The target is the sporulation protein YabP, from Bacillota. Every structure and binding effect described here was computed; none was measured in a laboratory.

Target sequence: MNDDLANLGQNIILEDRSKLSISGVEQVDNFNENTISLGTVRGGITIKGEDLNISKLNLEDGNVIIDGTINSITYINKEATGGKGGGFLGKMFK

Starting antibody, heavy-chain and light-chain variable domains: VH: QVQLVQSGSELKKPGASVKVSCKASGYTFTTSILNWVRQAPGQGLEWMGWIIVKTAKPTYAQGFTGRFVFSLDTSVSTAYLQISSLKAEDTAVYYCARDLPDKDDNPHDLGIMDVWGQGTTVTVSS VL: DIQMTQSPSTLSASVGDRVTITCRASQSIKGWLAWYQQKPGKAPKLLIYKASTLQSGVPSRFSGSGSGTEFTLTISSLQPDDFATYYCQQTYQSPATFGQGTKLEIK

Backbone model:
């Protein structure tokens, strides 16, 4: 059973635009200096910035600590073929 | 004490599937991240991705997003790597490895691997 | 992806020698570097993480240093057990990438 589902919310705390804490993280999809992509209990989150680094992941509450200059924090919809113009996956043509 | 024990070597034909197991003991399995690493014959180490055991959510490195599947059975403290539609280029030793835990409050420094399984050789030949 | 380049590719040395292996990153990884030892037919073993922190159980003759783009692994007095292949790894960004390895051979 995933204890993150028992938490009653998600917190995002940004300090001085340079230290970002996000709770409820379930998956770390990709990270580099400019972009960090996370799967969370409230949907995907993309963080854009400069000199970004994931400094810690706490598995008890799914808390990720990100250092660097934060430019944006964006929730993204899960992959949605019906809501975004109806494109086909390439493997579906074969 | 802390241990990852992998299943034995596999000899397969192209197009077959293989499922490598990695059984953990000596620590709390559900508070860990498991990495999978490939080493082709005579080559170095290649990170394939990881799985967060608590959430069962895998992340795959680019190049491993199709035929490779990470999964878990927490009732027996075991992680699995399944490779489908095997190709000759899949011939390698496959390792599972535990992400290094921090002793103070269970934070993890992603990608640092302190305990490794012994490796499973998968050979794909016609 | 961050490329990790080790030098030398092969190093011959005698027991008792001081040995230095270099790892260079294609961009700054700050201090997010680990070193592993691998003997033939065996799994890698973590030696050092965060550039200079020695893993528990690793002999003190091993040390690491560096930051940014250039890192070194030093063995202060080489022992017979130290002949192996050594890999550096960055964990600053995904995918975590390894150097190509340095094979340390007996003279």
């Amino acid at each position: 059973m995933n204890d993150d589902l028992a938490n009653l919310g998600q917190n995002i705390i940004l300090e001085d635009r340079s230290k970002l804490s996000i709770s409820g993280v379930e998956q770390v999809d990709n990270f580099n200096e400019n972009t960090i992509s996370l799967g969370t209990v409230r949907g995907g989150i993309t963080i854009k910035g400069e000199d970004l680094n994931i400094s810690k992941l706490n598995l008890e509450d799914g808390n990720v600590i990100i250092d660097g200059t934060i430019n944006s924090i964006t929730y993204i919809n899960k992959e949605a073929t019906g809501g975004k113009g109806g494109g086909f996956l390439g493997k579906m043509f074969k | 004490q802390v241990q990852l024990v992998q299943s034995g070597s596999e000899l397969k034909k192209p197009g077959a599937s293989v499922k490598v197991s990695c059984k953990a003991s000596g620590y709390t399995f559900t508070t860990s991240i498991l990495n999978w690493v490939r080493q082709a014959p005579g080559q170095g180490l290649e990170w394939m991705g990881w799985i967060i055991v608590k959430t069962a959510k895998p992340t795959y490195a680019q190049g491993f997003t199709g035929r490779f599947v990470f999964s878990l059975d927490t009732s027996v403290s075991t992680a699995y790597l399944q490779i489908s539609s095997l190709k000759a280029e899949d011939t390698a030793v496959y390792y599972c490895a535990r992400d290094l835990p921090d002793k103070d409050d269970n934070p993890h420094d992603l990608g640092i691997m302190d305990v490794w399984g012994q490796g499973t050789t998968v050979t794909v030949s016609s | 992806d961050i490329q990790m380049t080790q030098s030398p590719s092969t190093l011959s040395a005698s027991v008792g020698d001081r040995v230095t292996i270099t790892c260079r990153a294609s961009q700054s990884i700050k201090g997010w570097l680990a070193w592993y030892q691998q003997k033939p037919g065996k799994a890698p073993k973590l030696l050092i993480y965060k550039a200079s922190t020695l893993q528990s159980g690793v002999p003190s003759r091993f040390s690491g240093s560096g930051s940014g783009t250039e890192f070194t692994l030093t063995i202060s007095s080489l022992q017979p057990d130290d002949f192996a292949t050594y890999y550096c790894q960055q964990t600053y960004q995904s995918p975590a990438t390894f150097g190509q390895g340095t094979k340390l051979e007996i003279k």

How does this starting design sit? Residues are numbered sequentially along each chain. The heavy-chain's second loop runs beside the target strand from Glu26 to Asp29. There Thr55 and Thr59 use their side chains to hydrogen-bond to the backbone of Glu26 and Val28, and Pro58 uses its own backbone to reach Gln27. The heavy-chain's third loop covers Ile54 to Leu59, with Asp102 and Asp109 forming salt bridges to the target's Lys56. The light-chain takes the other end, around Asn30 to Glu33 and Asn53. This is the first best design so far, and each variant is judged against whichever design holds that place.

## Heavy-chain I33V and K57V, light-chain Y92K

Q: Heavy-chain Ile33 rests on the target's Leu59, and Lys57 lies along Glu26 and Gln27. Light-chain Tyr92 packs against Glu33 and Asn53, with a backbone hydrogen bond to Asn53. Do these three swaps leave the binding affinity intact?

A: No, predicted affinity drops by a large margin. Val33 only grazes Leu57 and Leu59, Val57 keeps Gln27 but loses Glu26, and the Lys92 side chain hydrogen-bonds to the backbone of Leu52. The smaller valines probably cover less of the target, though the three swaps cannot be separated. The starting design stays in place.

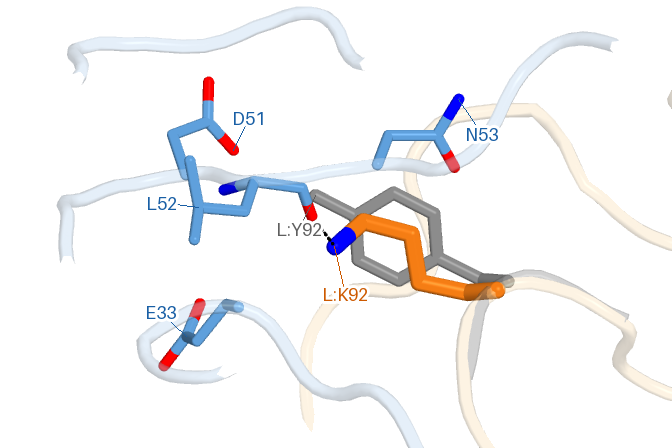
Light-chain Y92K near the target's Glu33, Asp51, Leu52 and Asn53, with the old side chain gray, the new one orange and the target blue. The close-ups each come from a single predicted structure, whose polar contacts are dashed; the discussion ignores those that don't recur across predictions.

## Heavy-chain T55I, T59I and H108Y

Q: Thr55 and Thr59 hold the backbone of the target's Glu26 and Val28 through their side chains. His108 pairs backbone to backbone with Leu57 and rests on Leu59. Is the variant with all three swaps predicted to bind more strongly?

A: No, it appears to bind far more weakly. The model finds no placement reliable enough to give new contacts. One possible factor is that isoleucine cannot replace the side-chain hydrogen bond of Thr55. The best design so far is unchanged.

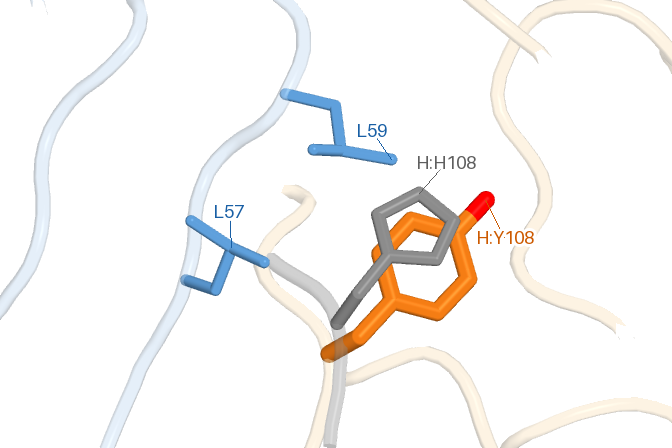
Heavy-chain H108Y beside the target's Leu57 and Leu59.

## Heavy-chain P58H

Q: Pro58 gives the target's Gln27 a hydrogen bond from its backbone. Suppose P58H were introduced into the binder, alone. What would happen to its binding?

A: It would probably weaken, and the predicted loss is large. Again there is no trustworthy pose to read. Histidine also has a backbone, so the lost bond is not an obvious consequence of the swap; perhaps the loop needs proline's rigidity. Pro58 stays.

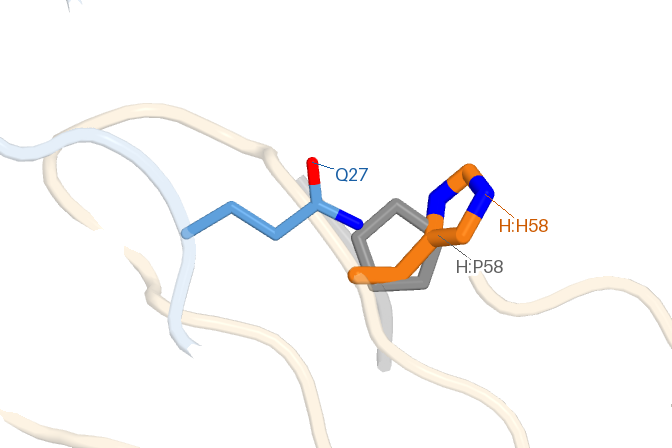
Heavy-chain P58H beside the target's Gln27.

## Light-chain Q93Y

Q: Gln93 lies against the target's Phe31 and Asn32. Would a variant with this single swap bind the target less well than the best design so far?

A: Yes, much less well, according to the prediction. No dependable pose emerges, so the new contacts are unknown. Tyrosine is considerably bulkier than glutamine, and there may be no room for it here. Gln93 is kept.

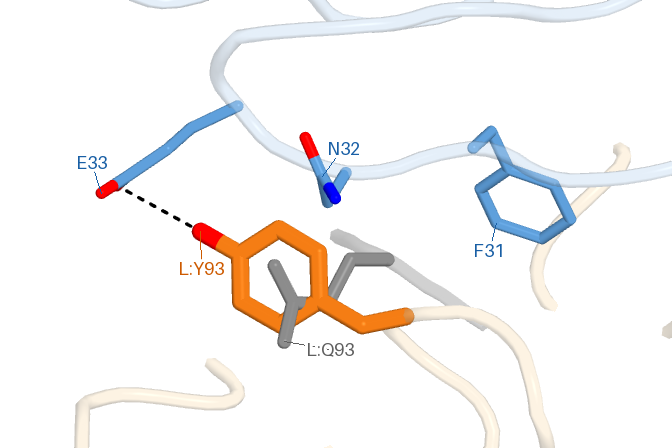
Light-chain Q93Y near the target's Phe31, Asn32 and Glu33.

## Light-chain K30R, Q93N and S94I

Q: Lys30 lightly brushes the target's Asp51, and Gln93 lies on Phe31 and Asn32. Ser94 does more: its side chain hydrogen-bonds to Asn30 and to the backbone of Phe31, its backbone pairs with Phe31's, and it packs there too. Do the three swaps together impair binding?

A: Yes, binding is predicted to be badly impaired. The pose is too uncertain to show what replaces the old contacts. With three swaps made at once, the cause stays open. None is carried forward.

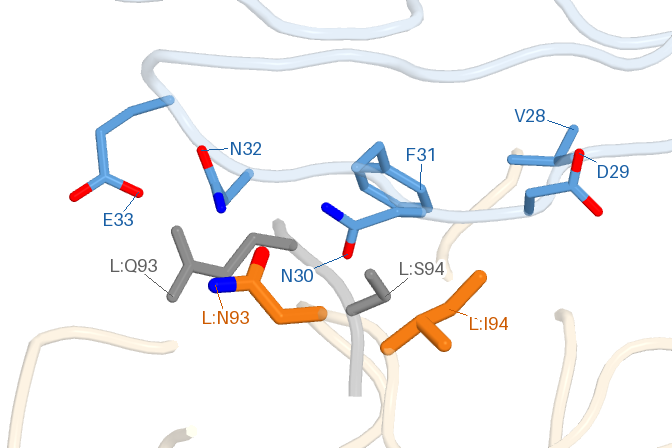
Light-chain S94I and Q93N near the target's Val28 to Glu33.

## Heavy-chain N106P and H108Q, light-chain S94I

Q: Asn106 has no lasting contact with the target. His108 pairs with Leu57's backbone and rests on Leu59, while light-chain Ser94 holds Asn30 and Phe31 as before. Thinking about these three swaps for the binder: worth it?

A: Probably not; binding is predicted to fall sharply. Once more the model settles on no clear arrangement. Proline at 106 may stiffen the third loop unfavorably, but nothing here isolates it. The best design so far remains the starting one.

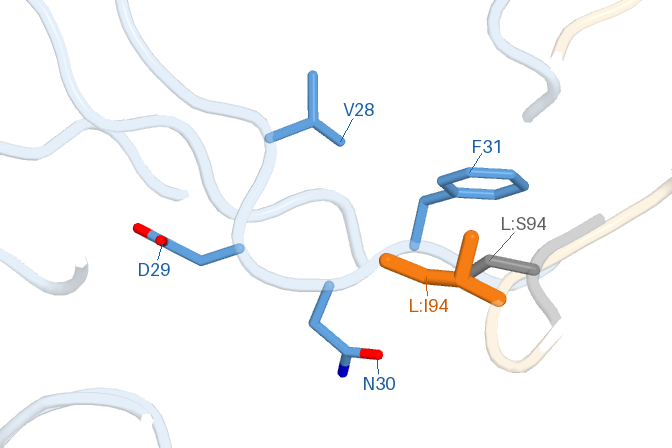
Light-chain S94I near the target's Val28, Asp29, Asn30 and Phe31.

## Heavy-chain I52V, T55S and D105I

Q: Ile52 skims several target residues, among them Gln27 and Leu59. Thr55 bonds to the backbone of Glu26, and Asp105 just reaches Asn58. Do the three swaps leave the binding affinity intact?

A: No, predicted affinity drops, plainly though not drastically. Val52 rests on Gln27 and Leu59, Ser55 keeps the Glu26 bond, and Ile105 pairs with Leu57's backbone and covers Leu59. But the whole pose shifts: Thr59 trades Val28's backbone for Asp29, Trp50 leaves Phe31, and light-chain Trp32 no longer packs on Asn53. The new contacts may not repay those losses. The swaps are dropped.

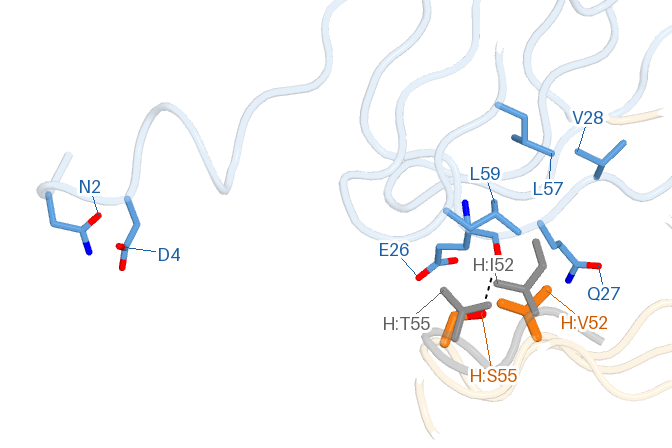
Heavy-chain I52V and T55S near the target's Glu26, Gln27, Val28, Leu57 and Leu59.

## Heavy-chain T55I, light-chain Y92F and Q93L

Q: Thr55 bonds to the backbone of the target's Glu26. Light-chain Tyr92 lies on Glu33 and Asn53, and Gln93 on Phe31 and Asn32. Is the variant carrying all three swaps predicted to bind more strongly?

A: No, it appears to bind far more weakly, and no reliable pose is predicted. Each swap removes a polar group, which may suit this hydrogen-bonding surface poorly. The best design so far does not change.

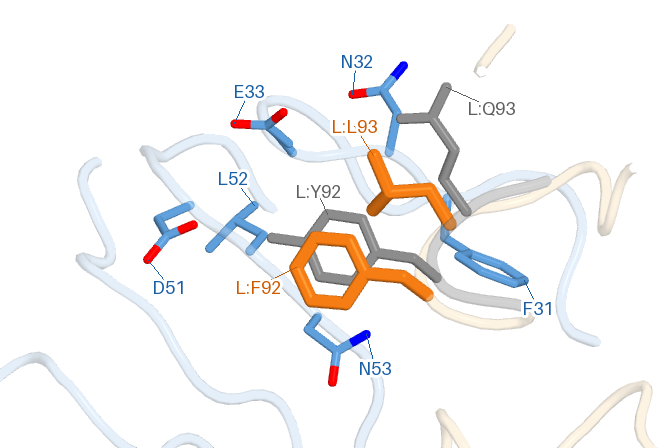
Light-chain Y92F and Q93L, laid onto the earlier design's pose, near the target's Phe31, Glu33, Leu52 and Asn53.

## Heavy-chain K57E and P107W, light-chain S94I

Q: Lys57 lies along the target's Glu26 and Gln27, Pro107 rests on Lys56, and light-chain Ser94 holds Asn30 and Phe31. Suppose all three swaps were introduced. What would happen to binding?

A: It would probably weaken, by a large predicted margin, even though contacts are gained. Trp107 spreads over Lys56, Leu57, Asn58, Asn63 and Ile65, and Asn106 now pairs with Leu59's backbone and touches Glu60. Ile94 keeps its packing and backbone pair but not the side-chain bonds, and Trp50 leaves Phe31. Glu57 stays beside Glu26, where two negative charges likely repel. Nothing is carried forward.

## Heavy-chain P107Y, light-chain Q27T and K30N

Q: Pro107 rests on the target's Lys56. Light-chain Gln27 hydrogen-bonds to Glu33, and Lys30 brushes Asp51. Would this triple variant bind less well than the best design so far?

A: Yes, much less well, by prediction. Tyr107 covers Lys56, Leu57, Asn58 and Ile65, Lys54 forms a salt bridge with Glu60, and Asn106 gains Leu59's backbone and Glu60. On the light-chain, though, Thr27 and Asn30 hold nothing steadily, and Gln93 leaves Phe31. That weakened light-chain grip may outweigh the gains. The starting design still leads.

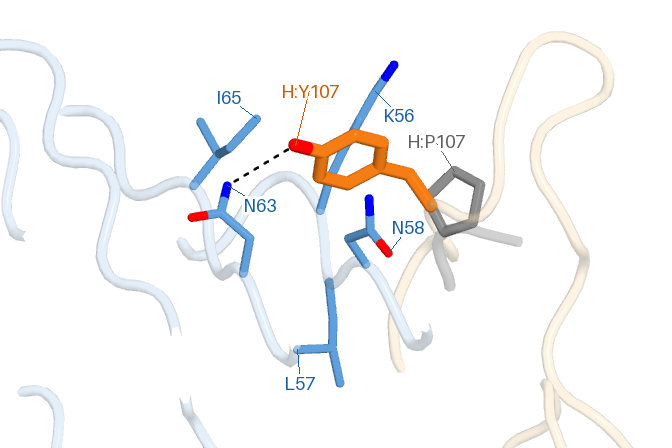
Heavy-chain P107Y across the target's Lys56, Leu57, Asn58 and Ile65.

## Heavy-chain T59V and L110V, light-chain Y92R

Q: Thr59 bonds to Val28's backbone and touches Asp29. Leu110 nestles against the target's Val28, Ile54 and Leu57, and light-chain Tyr92 lies on Glu33 and Asn53. Do these swaps impair binding?

A: No; binding is predicted to be left about intact. Val59 touches Gln27 and Asp29 without the hydrogen bond, and Val110 turns to Phe31. Arg92 forms a salt bridge with Asp51 and bonds to Leu52's backbone, while Trp50 loses Phe31 and Ser94 loses its bond to Asn30. Arginine's charge pairing may offset the losses. With no gain predicted, the best design so far stays as it is.

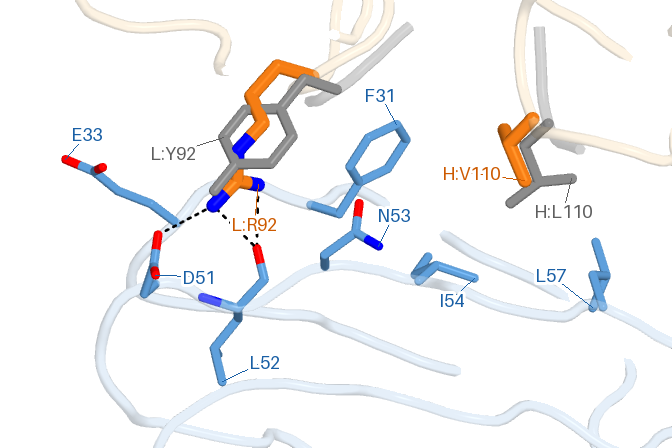
Light-chain Y92R and heavy-chain L110V near the target's Phe31, Asp51, Leu52 and Ile54.

## Light-chain W32N, Q93S and S94M

Q: Trp32 hydrogen-bonds to the target's Asn53 and packs on it and Ser55. Gln93 lies on Phe31 and Asn32, and Ser94 bonds to Asn30 and Phe31. Thinking about these three swaps: worth it?

A: Probably, yes. A plain gain in binding is predicted. Light-chain Asn32 merely grazes Asn53, and Ser93 keeps only the target's Asn32. Met94 spreads over Asp29, Asn30 and Phe31 and retains the backbone pair, while heavy-chain Lys54 loses Leu59's backbone. Methionine's long, flexible, nonpolar side chain may suit Phe31, though the swaps are not separated. All three are carried forward in a new best design so far.

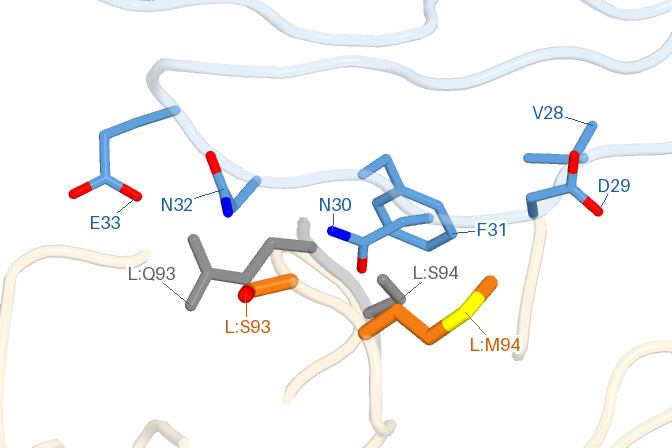
Light-chain S94M and Q93S near the target's Asp29, Asn30, Phe31 and Asn32.

## Heavy-chain T55S and T59N, light-chain Y92F

Q: Thr55 and Thr59 still hold the backbone of Glu26 and Val28. In the new best design so far, light-chain Tyr92 packs on Glu33 and Asn53 and its side chain bonds to Leu52's backbone. Do the three swaps leave affinity intact?

A: No, predicted affinity drops, by a plain amount. Ser55 keeps its bond, Asn59 moves to Asp29's backbone, and Phe92 retains only Glu33. Lys57 gains a backbone bond to Gln27 but leaves Glu26, and Trp50 leaves Phe31. Phenylalanine has no hydroxyl to replace tyrosine's hydrogen bond, a likely contributor. The swaps are set aside.

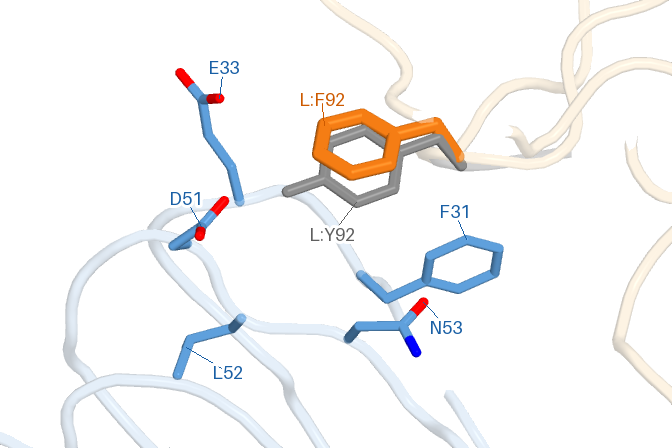
Light-chain Y92F near the target's Glu33, Leu52 and Asn53.

## Heavy-chain K54R and T55I, light-chain Y92N

Q: Lys54 lies on the target's Leu5 and Glu60 and bonds to Glu60's backbone. Thr55 holds Glu26, and light-chain Tyr92 holds Glu33, Leu52 and Asn53. Is this variant predicted to bind more strongly?

A: No, it appears to bind far more weakly. Arg54 keeps Leu5 and bonds to Leu59's backbone instead. Ile55 touches Glu26 and Gln27 without a hydrogen bond, and Asn92 makes only faint contact around Phe31 to Glu33. Trp50 also leaves Phe31, and Lys57 leaves Glu26. The lost hydrogen bonds at 55 and 92 may both matter. The best design so far is unchanged.

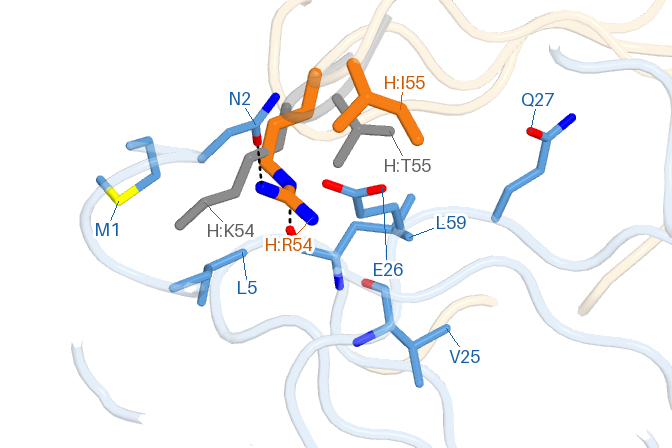
Heavy-chain K54R and T55I near the target's Leu5, Glu26, Gln27 and Leu59.

## Heavy-chain S32Y and L110F, light-chain Y92R

Q: Ser32 skims the target's Leu59, Leu110 packs on Val28, Phe31 and Ile54, and light-chain Tyr92 holds Glu33, Leu52 and Asn53. Suppose these swaps were introduced. What would happen to binding?

A: Probably little change at all, on the model's estimate. Tyr32 still only skims Leu59. Phe110 keeps its contacts and adds Leu57, while Arg92 keeps the bond to Leu52's backbone but loses its packing. The larger ring at 110 may make up for that loss. The design is not replaced.

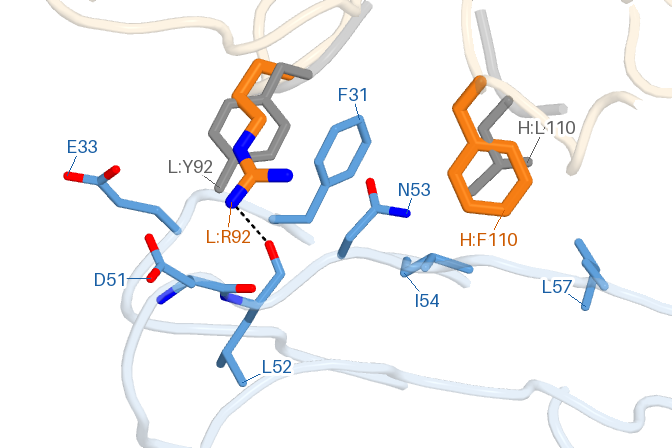
Light-chain Y92R and heavy-chain L110F near the target's Phe31, Leu52, Ile54 and Leu57.

## Heavy-chain P107S

Q: In the best design so far, Pro107 has only slight contact with the target's Leu57. Would the variant with this one swap bind less well?

A: No, it would bind better, by a plain predicted margin. Ser107 settles against Lys56, Asp102 forms a salt bridge with Lys56, and Lys54 adds a bond to Leu59's backbone; Leu110 gives up Val28. A small, polar residue may simply fit well beside charged Lys56. Because the swap is alone, the predicted gain belongs to it. P107S joins the best design so far.

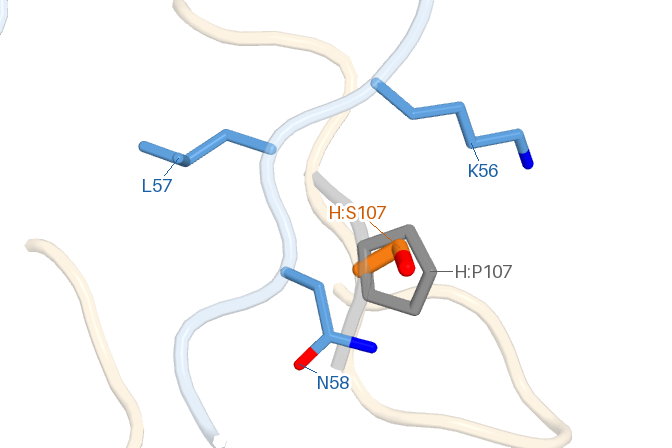
Heavy-chain P107S near the target's Lys56, Leu57 and Asn58.

## Heavy-chain N106Y, D109Y and G111L

Q: Asn106 grazes the target's Leu57, Leu59 and Glu60, Asp109 grazes Ser55 and Lys56, and Gly111 has no steady contact. Do these swaps impair binding?

A: No, they are predicted to improve it plainly. Tyr106 pairs with Leu59's backbone and covers Glu60, Tyr109 lies on Lys56, and Leu111 reaches Phe31. Leu110 gains Phe31 and Ser55 but leaves Leu57. Trp50 loses Phe31, and light-chain Asn32 loses a bond to Asn53. Larger side chains probably bury more surface here, though credit is shared. All three are carried forward.

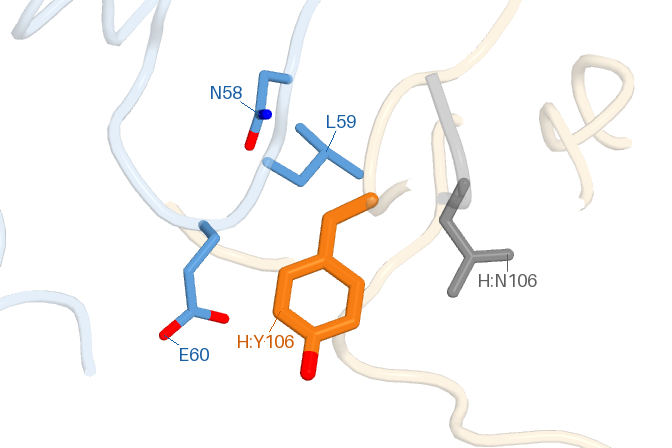
Heavy-chain N106Y near the target's Asn58, Leu59 and Glu60.

## Heavy-chain P58I and S107G, light-chain N32H

Q: Pro58 bonds through its backbone to the target's Gln27, Ser107 rests on Lys56, and light-chain Asn32 grazes Asn53. Thinking about these three swaps: worth it?

A: Probably not; binding is predicted to fall sharply. Ile58 and Gly107 hold nothing steadily, and His32 still only grazes Asn53. The pose shifts, costing Thr59's contact with Asp29, Asp102's salt bridge with Lys56 and Tyr106's pairing with Leu59. Glycine has no side chain to rest on Lys56, which may contribute. The swaps are rejected.

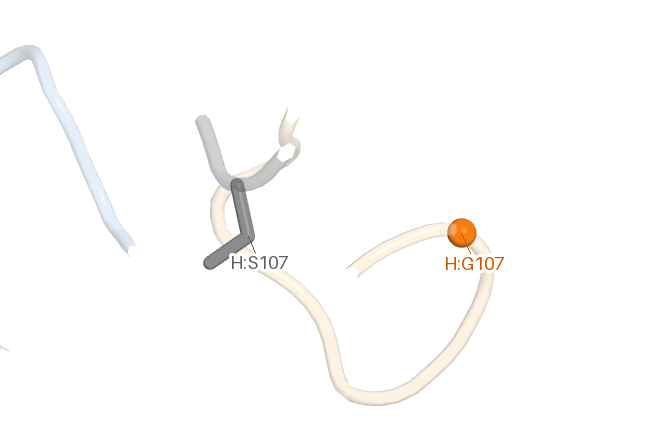
Heavy-chain S107G, with the old binder laid onto the new pose and no target residue close enough to be drawn.

## The design that leads

The overall best is the design carrying light-chain W32N, Q93S and S94M with heavy-chain N106Y, P107S, D109Y and G111L. It is predicted to bind far more strongly than the starting antibody.

Final antibody, heavy-chain and light-chain variable domains: VH: QVQLVQSGSELKKPGASVKVSCKASGYTFTTSILNWVRQAPGQGLEWMGWIIVKTAKPTYAQGFTGRFVFSLDTSVSTAYLQISSLKAEDTAVYYCARDLPDKDDYSHYLLIMDVWGQGTTVTVSS VL: DIQMTQSPSTLSASVGDRVTITCRASQSIKGNLAWYQQKPGKAPKLLIYKASTLQSGVPSRFSGSGSGTEFTLTISSLQPDDFATYYCQQTYSMPATFGQGTKLEIK

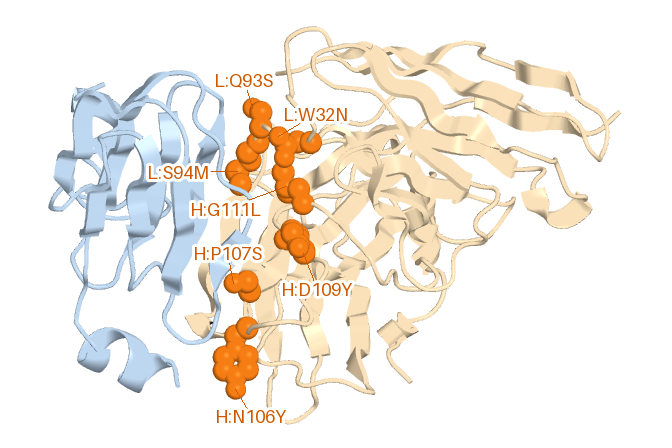
The whole final complex, target pale blue and binder pale orange, with the side chains that differ from the start shown as orange spheres.

## What this target wants from a binder

Along the target's Glu26 to Asp29, the predictions favor a heavy-chain second loop with Thr55 and Pro58. Isoleucine at 55 appears only in variants predicted far worse, and serine, which keeps the bond, only in plainly worse ones, always with other swaps. Pro58 has firmer support, since P58H fails alone. Thr59 looks useful but not essential, as valine sits in a variant that holds level. A negative charge at 57, facing Glu26, is best avoided.

Around Lys56 to Glu60, the predictions favor Asp102 for its salt bridge and a small, polar serine at 107, the one gain shown by a single swap. Bulky residues or glycine at 107 appear only in losing groups. Tyrosines at 106 and 109 and leucine at 111 are favored as a set. Position 110 wants a nonpolar side chain; valine and phenylalanine there came in variants that held level.

On the light-chain, Tyr92 suits Glu33, Leu52 and Asn53. Arginine seems tolerable, while lysine, phenylalanine and asparagine appear only in losing groups. Position 93 should avoid tyrosine, which fails alone; serine is favored in company. At 94, facing Phe31, methionine belongs to a winning group and isoleucine only to losing ones, so a nonpolar character alone does not seem to be enough.